Engineer: The target is a SchA/CurD-like domain-containing protein: MNARPLCGHRGGFPAVTMTGGRTVDRYAFTFPVRAGSEEVVAEILSSYAALSVCGPGRALLERTSVFMAGRVVVRVADITCPPWEAVRHLAAQPRIQALEQRLRPHLVYDRDVTDEASLRRFLATAVMRVASGNGRTGRLPRRAVLYESLPRHAGELARRLAGVTALSGGTTVFRRRDLVVHLIESDDEAPPVPLVGLVTPFATLARPMTLVTDRSVGAVA

The starting minibinder is: MRLVVTVFAAKTGKVRERNTLDINNDDDQWRNAFMTVVLIDEIQWDTGEDIDFRVEPEDKGSEEGKELAKRFIVALRKFLKLMQ

Predicted starting complex, target first:
């Protein structure tokens, strides 16, 4: 019935991956932006990716990717330290603070990185749970599909997607309430095709996401 | 040190999830409490029910484990307030 290995459950996060001999925890965060702000938000967030890899010590993030589908933003972060420590370190940087101020008018749910309580509340409400993943890591191209489930069907939707495997890479399924994200890591860079036939009885929406930025620490090759 | 977290429907007592968590430091406590609250929110979303929880040490005779469970419950409640 659910006799699963202990791997991936230690520390309370579903996915523990290894890159270059380091333990990496995978997180995803989702938040909506205001109507009409999609393009300007994409521009602002692409500037974050350039900055977020270059923190002091240069080991906070292994990889960060931002996807957008309409007004829905999803950030995937592969982190090598406790997540709150990484967030606090990034939030303390003046360049990050300036970018965050530019972002605020475009967010449906406000956040202020200079106010710790505001930041904690935003992150607590934005985090997506890893519903499944095969633990694969690397610098493979990433694609993502956003699904919106029918009420009370997100669990079944996520389980159906978890059964889909990439031939030469990996997948991760993230969930926040009725939103489900299927992350695909493979050598194929073609836009992903939503798995409509598989998910039709459980989803009201299925759309490929646009990769806004994708930054890896030390990924010059 | 291992804790057993049981998540259940408050009105019926029906167990919705049971997890054994390995807590060895304050960072483990923070991460596990955070993710447990996310799971509780998800279950509430799916069922529409009021969800409650119980935290016990895996080793029921451990006084150290009982104290850890108490601290974990406090951490859980703090996170639950943030999600409101």
């Amino acid at each position: 019935m659910n006799a699963r290995p202990l791997c991936g459950h230690r520390g309370g996060f579903p996915a523990v991956t290894m890159t270059g001999g380091r333990t990496v925890d995978r997180y995803a965060f989702t938040f909506p932006v205001r109507a009409g702000s999609e393009e300007v938000v994409a521009e602002i967030l692409s500037s974050y990716a350039a900055l977020s890899v270059c923190g002091p010590g240069r080991a906070l993030l292994e990889r960060t990717s931002v996807f957008m589908a309409g007004r829905v933003v999803v950030r995937v972060a592969d982190i090598t330290c406790p997540p709150w420590e990484a967030v606090r370190h990034l939030a303390a940087q003046p360049r990050i603070q300036a970018l965050e101020q530019r972002l605020r008018p475009h967010l449906v749910y406000d956040r202020d990185v200079t106010d710790e309580a505001s930041l904690r509340r935003f992150l607590a409400t934005a985090v997506m749970r890893v519903a499944s993943g095969n633990g694969r890591t690397g610098r493979l191209p990433r694609r993502a599909v956003l699904y919106e489930s029918l009420p009370r069907h997100a669990g079944e939707l996520a389980r159906r997607l978890a059964g889909v495997t990439a031939l030469s890479g990996g997948t991760t399924v993230f969930r926040r309430r009725d939103l489900v994200v299927h992350l695909i890591e493979s050598d194929d860079e073609a836009p992903p095709v939503p798995l409509v036939g598989l998910v039709t009885p459980f989803a009201t929406l299925a759309r490929p996401m646009t990769l806004v930025t994708d930054r890896s620490v030390g990924a010059v090759a | 040190m291992r804790l057993v977290v049981t998540v259940f429907a408050a009105k019926t007592g029906k167990v919705r999830e049971r997890n054994t968590l390995d807590i060895n430091n304050d960072d483990d406590q923070w991460r596990n409490a955070f993710m447990t609250v996310v799971l509780i929110d998800e279950i509430q979303w799916d069922t529409g029910e009021d969800i409650d929880f119980r935290v016990e040490p895996e080793d029921k005779g451990s006084e150290e484990g009982k104290e850890l469970a108490k601290r974990f419950i406090v951490a859980l409640r703090k996170f639950l307030k943030l999600m409101q």

All structures and binding changes here are computed predictions, not laboratory measurements.

What does the binder replacement D22I do?

Analyst: Computed binding stays about the same. D22, on the binder's second strand, only grazes target R10, and isoleucine finds no lasting partner, so little seems to depend on this position. The starting sequence remains the working design.

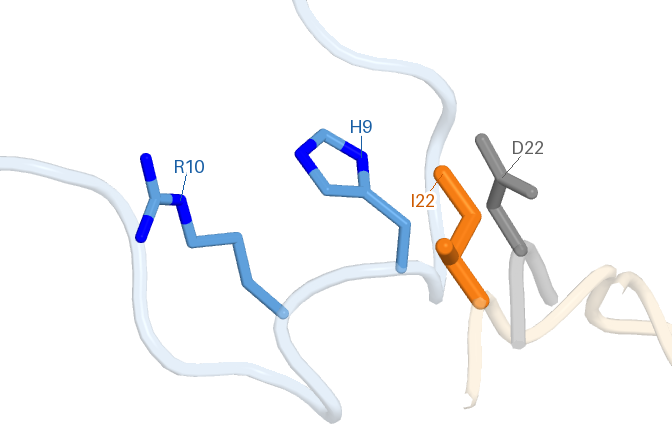
D22I near target H9 and R10, with the old side chain in gray, the new one in orange and target residues in blue. Each close-up shows one of several predicted models, with close polar atoms joined by dashes; a bond that most other predictions lack is treated as absent in the text.

Engineer: And W45N, in the binder's first helix?

Analyst: Predicted stability hardly changes, so W45 stays. The tryptophan rests against target loop residues R177 and D178 and hydrogen bonds to D178. Asparagine keeps that bond and adds one to the R177 backbone, but the binder shifts and its D41 loses a salt bridge to target R176. Gains and losses may cancel.

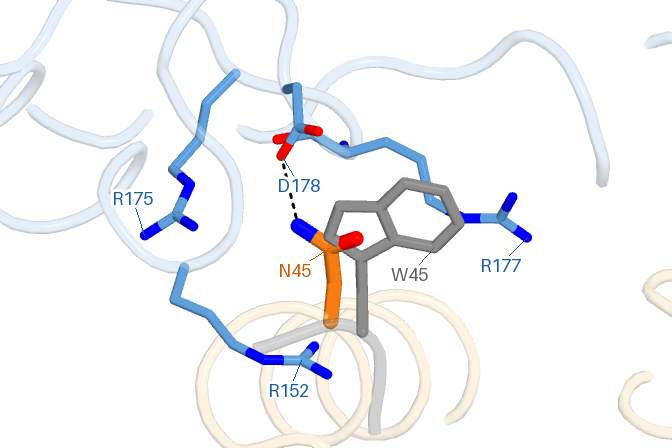
W45N with target R152, R175, R177 and D178.

Engineer: What about R2E, on the first strand?

Analyst: Computed binding holds level, and the replacement is left out. Neither side chain stays in contact with the target, which probably explains why reversing the charge matters so little.

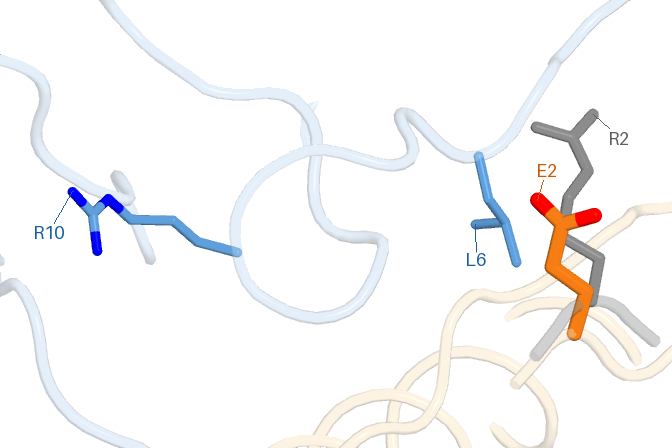
R2E with target L6 and R10.

Engineer: How does E42P, in the first helix, fare?

Analyst: It is predicted to destabilize the complex severely and is rejected. Binder E42 forms salt bridges with target R129 and R175, whereas the proline variant cannot be placed reliably. Proline both removes the charge and tends to disrupt helices, and either could contribute.

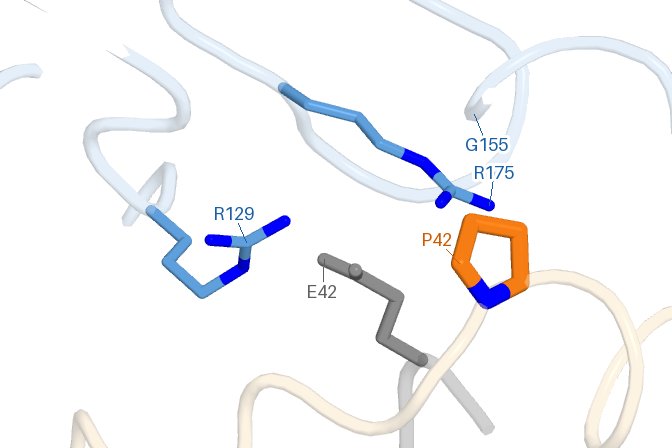
E42P laid onto the working design's pose, with target R129, G155 and R175.

Engineer: One turn along the helix, what does D46K do?

Analyst: Computed binding goes down sharply, so D46 stays. Its carboxylate pairs with target R175, and its backbone hydrogen bonds to target R152. With lysine, the binder's placement becomes uncertain. A positive charge facing these arginines is a plausible cause.

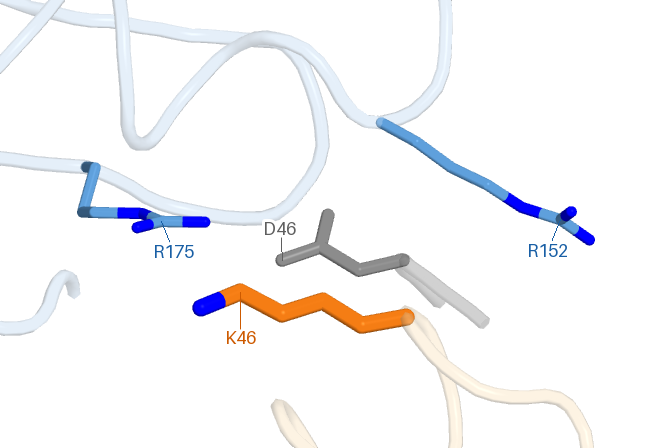
D46K with target R152 and R175.

Engineer: Suppose N32L, F34V and D46R come together in that helix.

Analyst: Computed binding drops a long way, and none is kept. In a shifted pose, L32 loses the asparagine's contact with target G11. V34 reaches only target A124, where phenylalanine also covers V127. R46 keeps the backbone bond to target R152 but forfeits the R175 salt bridge. That echoes D46K, though this step cannot separate the three effects.

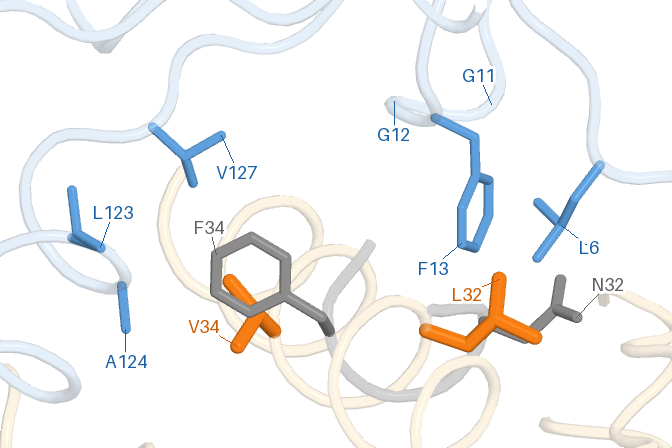
F34V and N32L with target G11, F13, A124 and V127.

Engineer: What happens with R31W, also in the first helix?

Analyst: It is predicted to stabilize the complex and enters the working design. Arginine lies against target F13, while tryptophan settles against target Y27 and P83 and hydrogen bonds to Y27. Its broad ring, which carries a hydrogen bond donor, appears to suit that largely nonpolar patch. The binder also moves, and its D27 gains a salt bridge with target R88.

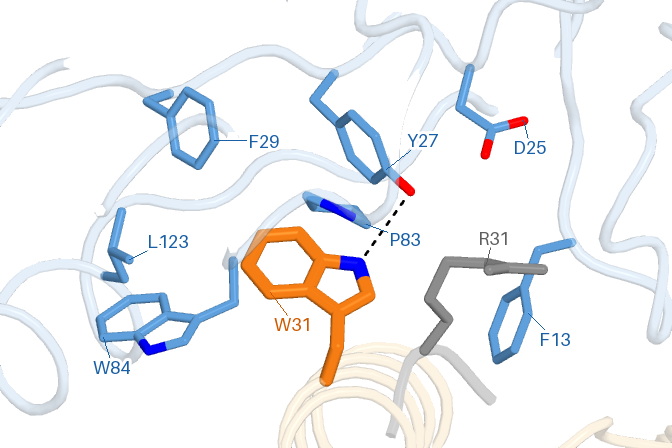
R31W with target F13, Y27, F29, P83 and W84.

Engineer: On that background, what about D27G, W31F and V38I, all in the same helix?

Analyst: Computed binding goes down, so the working design stands. Glycine gives up the salt bridge to target R88. Phenylalanine still meets target Y27 and P83, and adds W84, but loses the hydrogen bond. Isoleucine extends the valine's contact with target V127 to R129, and the pose shifts. The lost polar links may outweigh the added packing, but no single replacement can be blamed.

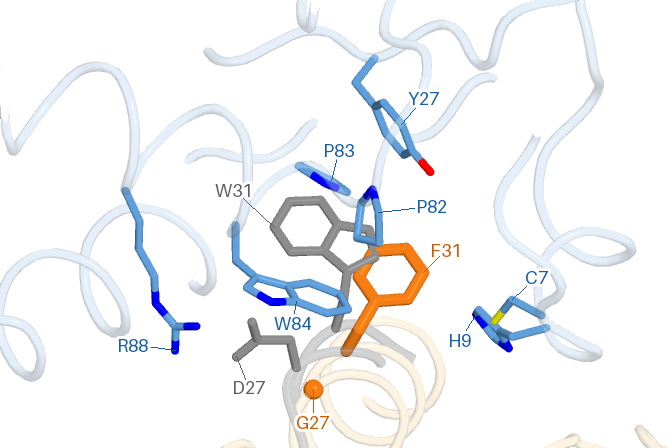
W31F and D27G with target Y27, P83, W84 and R88.

Engineer: How does E42R compare?

Analyst: It is predicted to destabilize the complex greatly and is discarded. Glutamate bridges target R129 and R175, while arginine yields no dependable arrangement. Since arginine is comfortable in helices, this points to charge as an important requirement here.

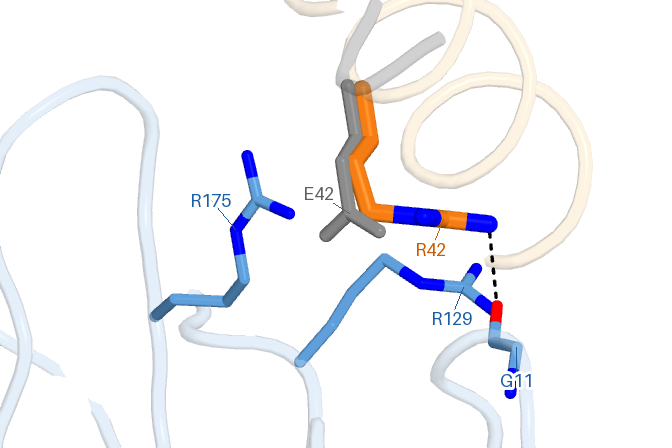
E42R with target G11, R129 and R175.

Engineer: And D46Y?

Analyst: Computed binding falls steeply, and aspartate is retained. Tyrosine lies against target A154 and R175, trading the R175 salt bridge for a hydrogen bond. The binder shifts, and its E42 loses the bridge to target R129. Even an uncharged substitute fares poorly, suggesting that the negative charge itself matters.

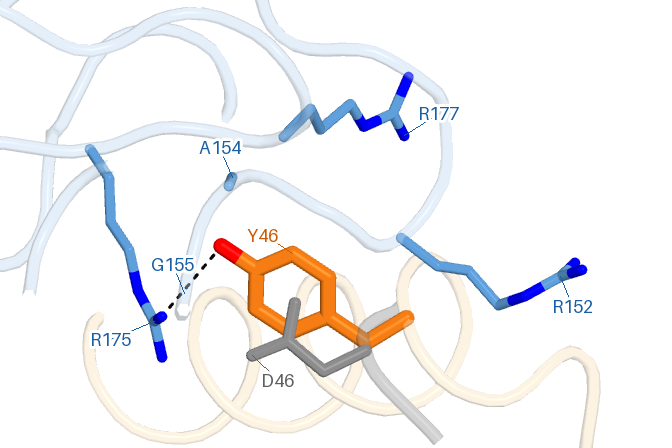
D46Y with target R152, A154, G155 and R175.

Engineer: What comes of E42D together with F79E and M83Q in the second helix?

Analyst: Computed binding goes up, and all three are carried forward. The shorter D42 preserves the salt bridges to target R129 and R175 and adds a hydrogen bond to the target's R177 backbone. Binder position 79 has no persistent contact before or after, and Q83 only brushes target A124, where methionine sits more snugly. The new bond is a possible explanation, but this step does not isolate it.

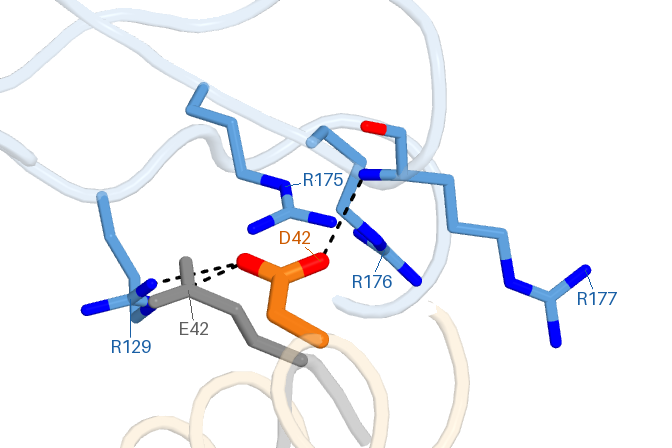
E42D with target R129, R175, R176 and R177.

Engineer: Back in the first helix, what does F34M do?

Analyst: This replacement is predicted to stabilize the complex, so it joins the working design. Phenylalanine touches target L123, A124 and V127. Methionine keeps the latter two, while binder W30 picks up L123. A flexible nonpolar chain may let its neighbors settle better, although the contacts alone do not clearly explain the gain.

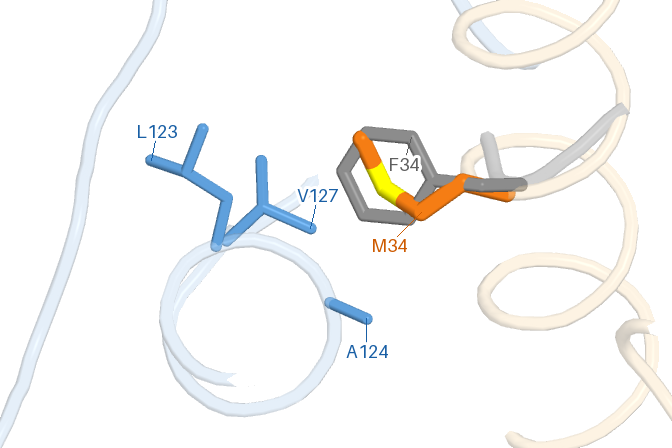
F34M with target L123, A124 and V127.

Engineer: What about L39V, further along?

Analyst: There is no appreciable change in computed binding, and L39 stays. Both side chains lean on target R129, so the smaller one seems sufficient. Elsewhere, binder E17 gains a salt bridge to that arginine, while V38 and D42 lose some packing against it.

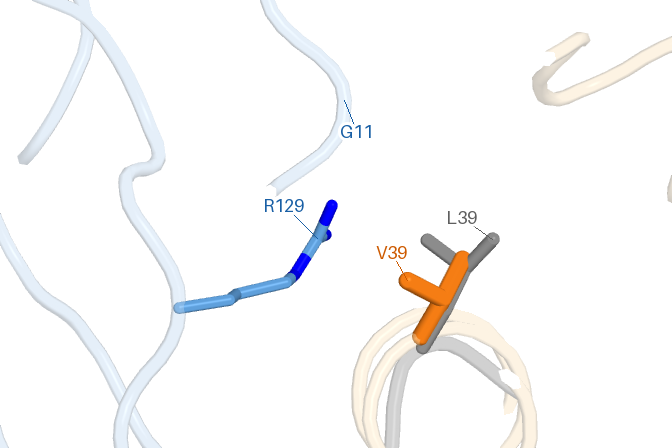
L39V with target G11 and R129.

Engineer: And M34L, V37A and W45R together, in the same helix?

Analyst: The complex is predicted to be about as stable as before, so none is adopted. Leucine covers target A124 and V127 as methionine does, and neither residue at binder position 37 engages the target steadily. R45 loses the tryptophan's contact with target D178 and puts a positive charge beside R177. That looks unfavorable, but any cost is apparently small or offset.

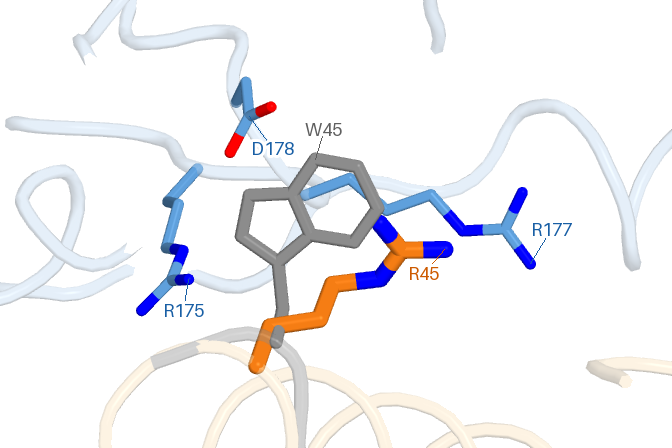
W45R with target R175, R177 and D178.

Engineer: How does M35E turn out?

Analyst: Computed binding is essentially unmoved, and methionine remains. It touches target V127 from the first helix, whereas glutamate only skims target Y27. In the shifted pose, binder V38 takes up the V127 contact, which may compensate.

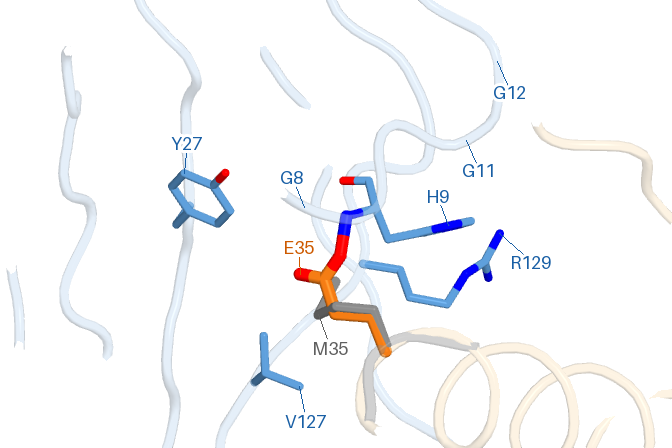
M35E with target Y27, V127 and R129.

Engineer: What does N32D do?

Analyst: It leaves predicted stability much the same and is not kept. Binder N32 makes only a glancing contact with target F13, and aspartate has no regular partner, so the added charge seems to have nothing to pair with.

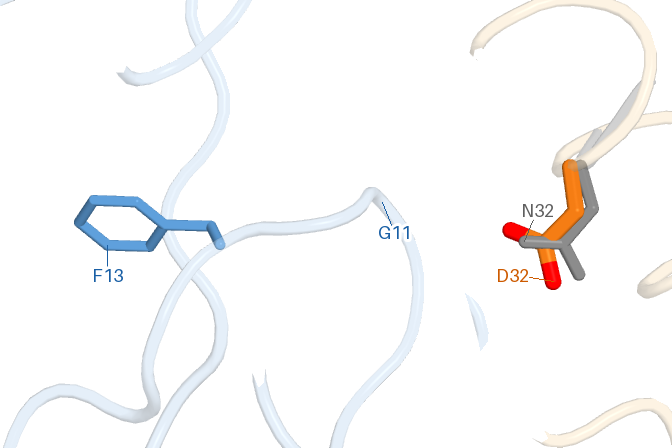
N32D with target G11 and F13.

Engineer: Which design comes out best overall?

Analyst: The one carrying R31W, F34M, E42D, F79E and M83Q, with computed binding far above that of the start: MRLVVTVFAAKTGKVRERNTLDINNDDDQWWNAMMTVVLIDDIQWDTGEDIDFRVEPEDKGSEEGKELAKRFIVALRKELKLQQ

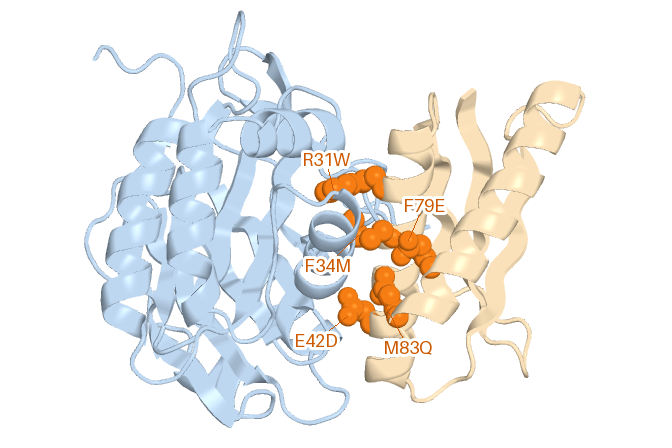
The final complex, with the target in pale blue, the binder in pale orange and side chains that differ from the start as orange spheres.

Engineer: So what does this target want from a binder?

Analyst: The predictions favor a helix with a nonpolar stretch followed by an acidic one. In the first stretch, binder W31 sits against target Y27, F29, P83 and W84, with binder W30 alongside on W84, R120 and L123. Position 34 favors a nonpolar chain against target A124 and V127: methionine ranks above phenylalanine, and leucine appears tolerated. Nearby, binder D27 pairs with target R88 and R120.

In the acidic stretch, the predictions favor aspartate or glutamate at binder position 42, facing target R129 and R175, and aspartate at 46, facing R175. Binder D41 adds a salt bridge to target R177.

Binder positions 2, 22, 32, 35, 39 and 45 accept the single replacements tried with little predicted effect. The things to avoid are losing or reversing the charge at 42 or 46, putting proline at 42 and, less certainly, removing the D27 and W31 side chains together.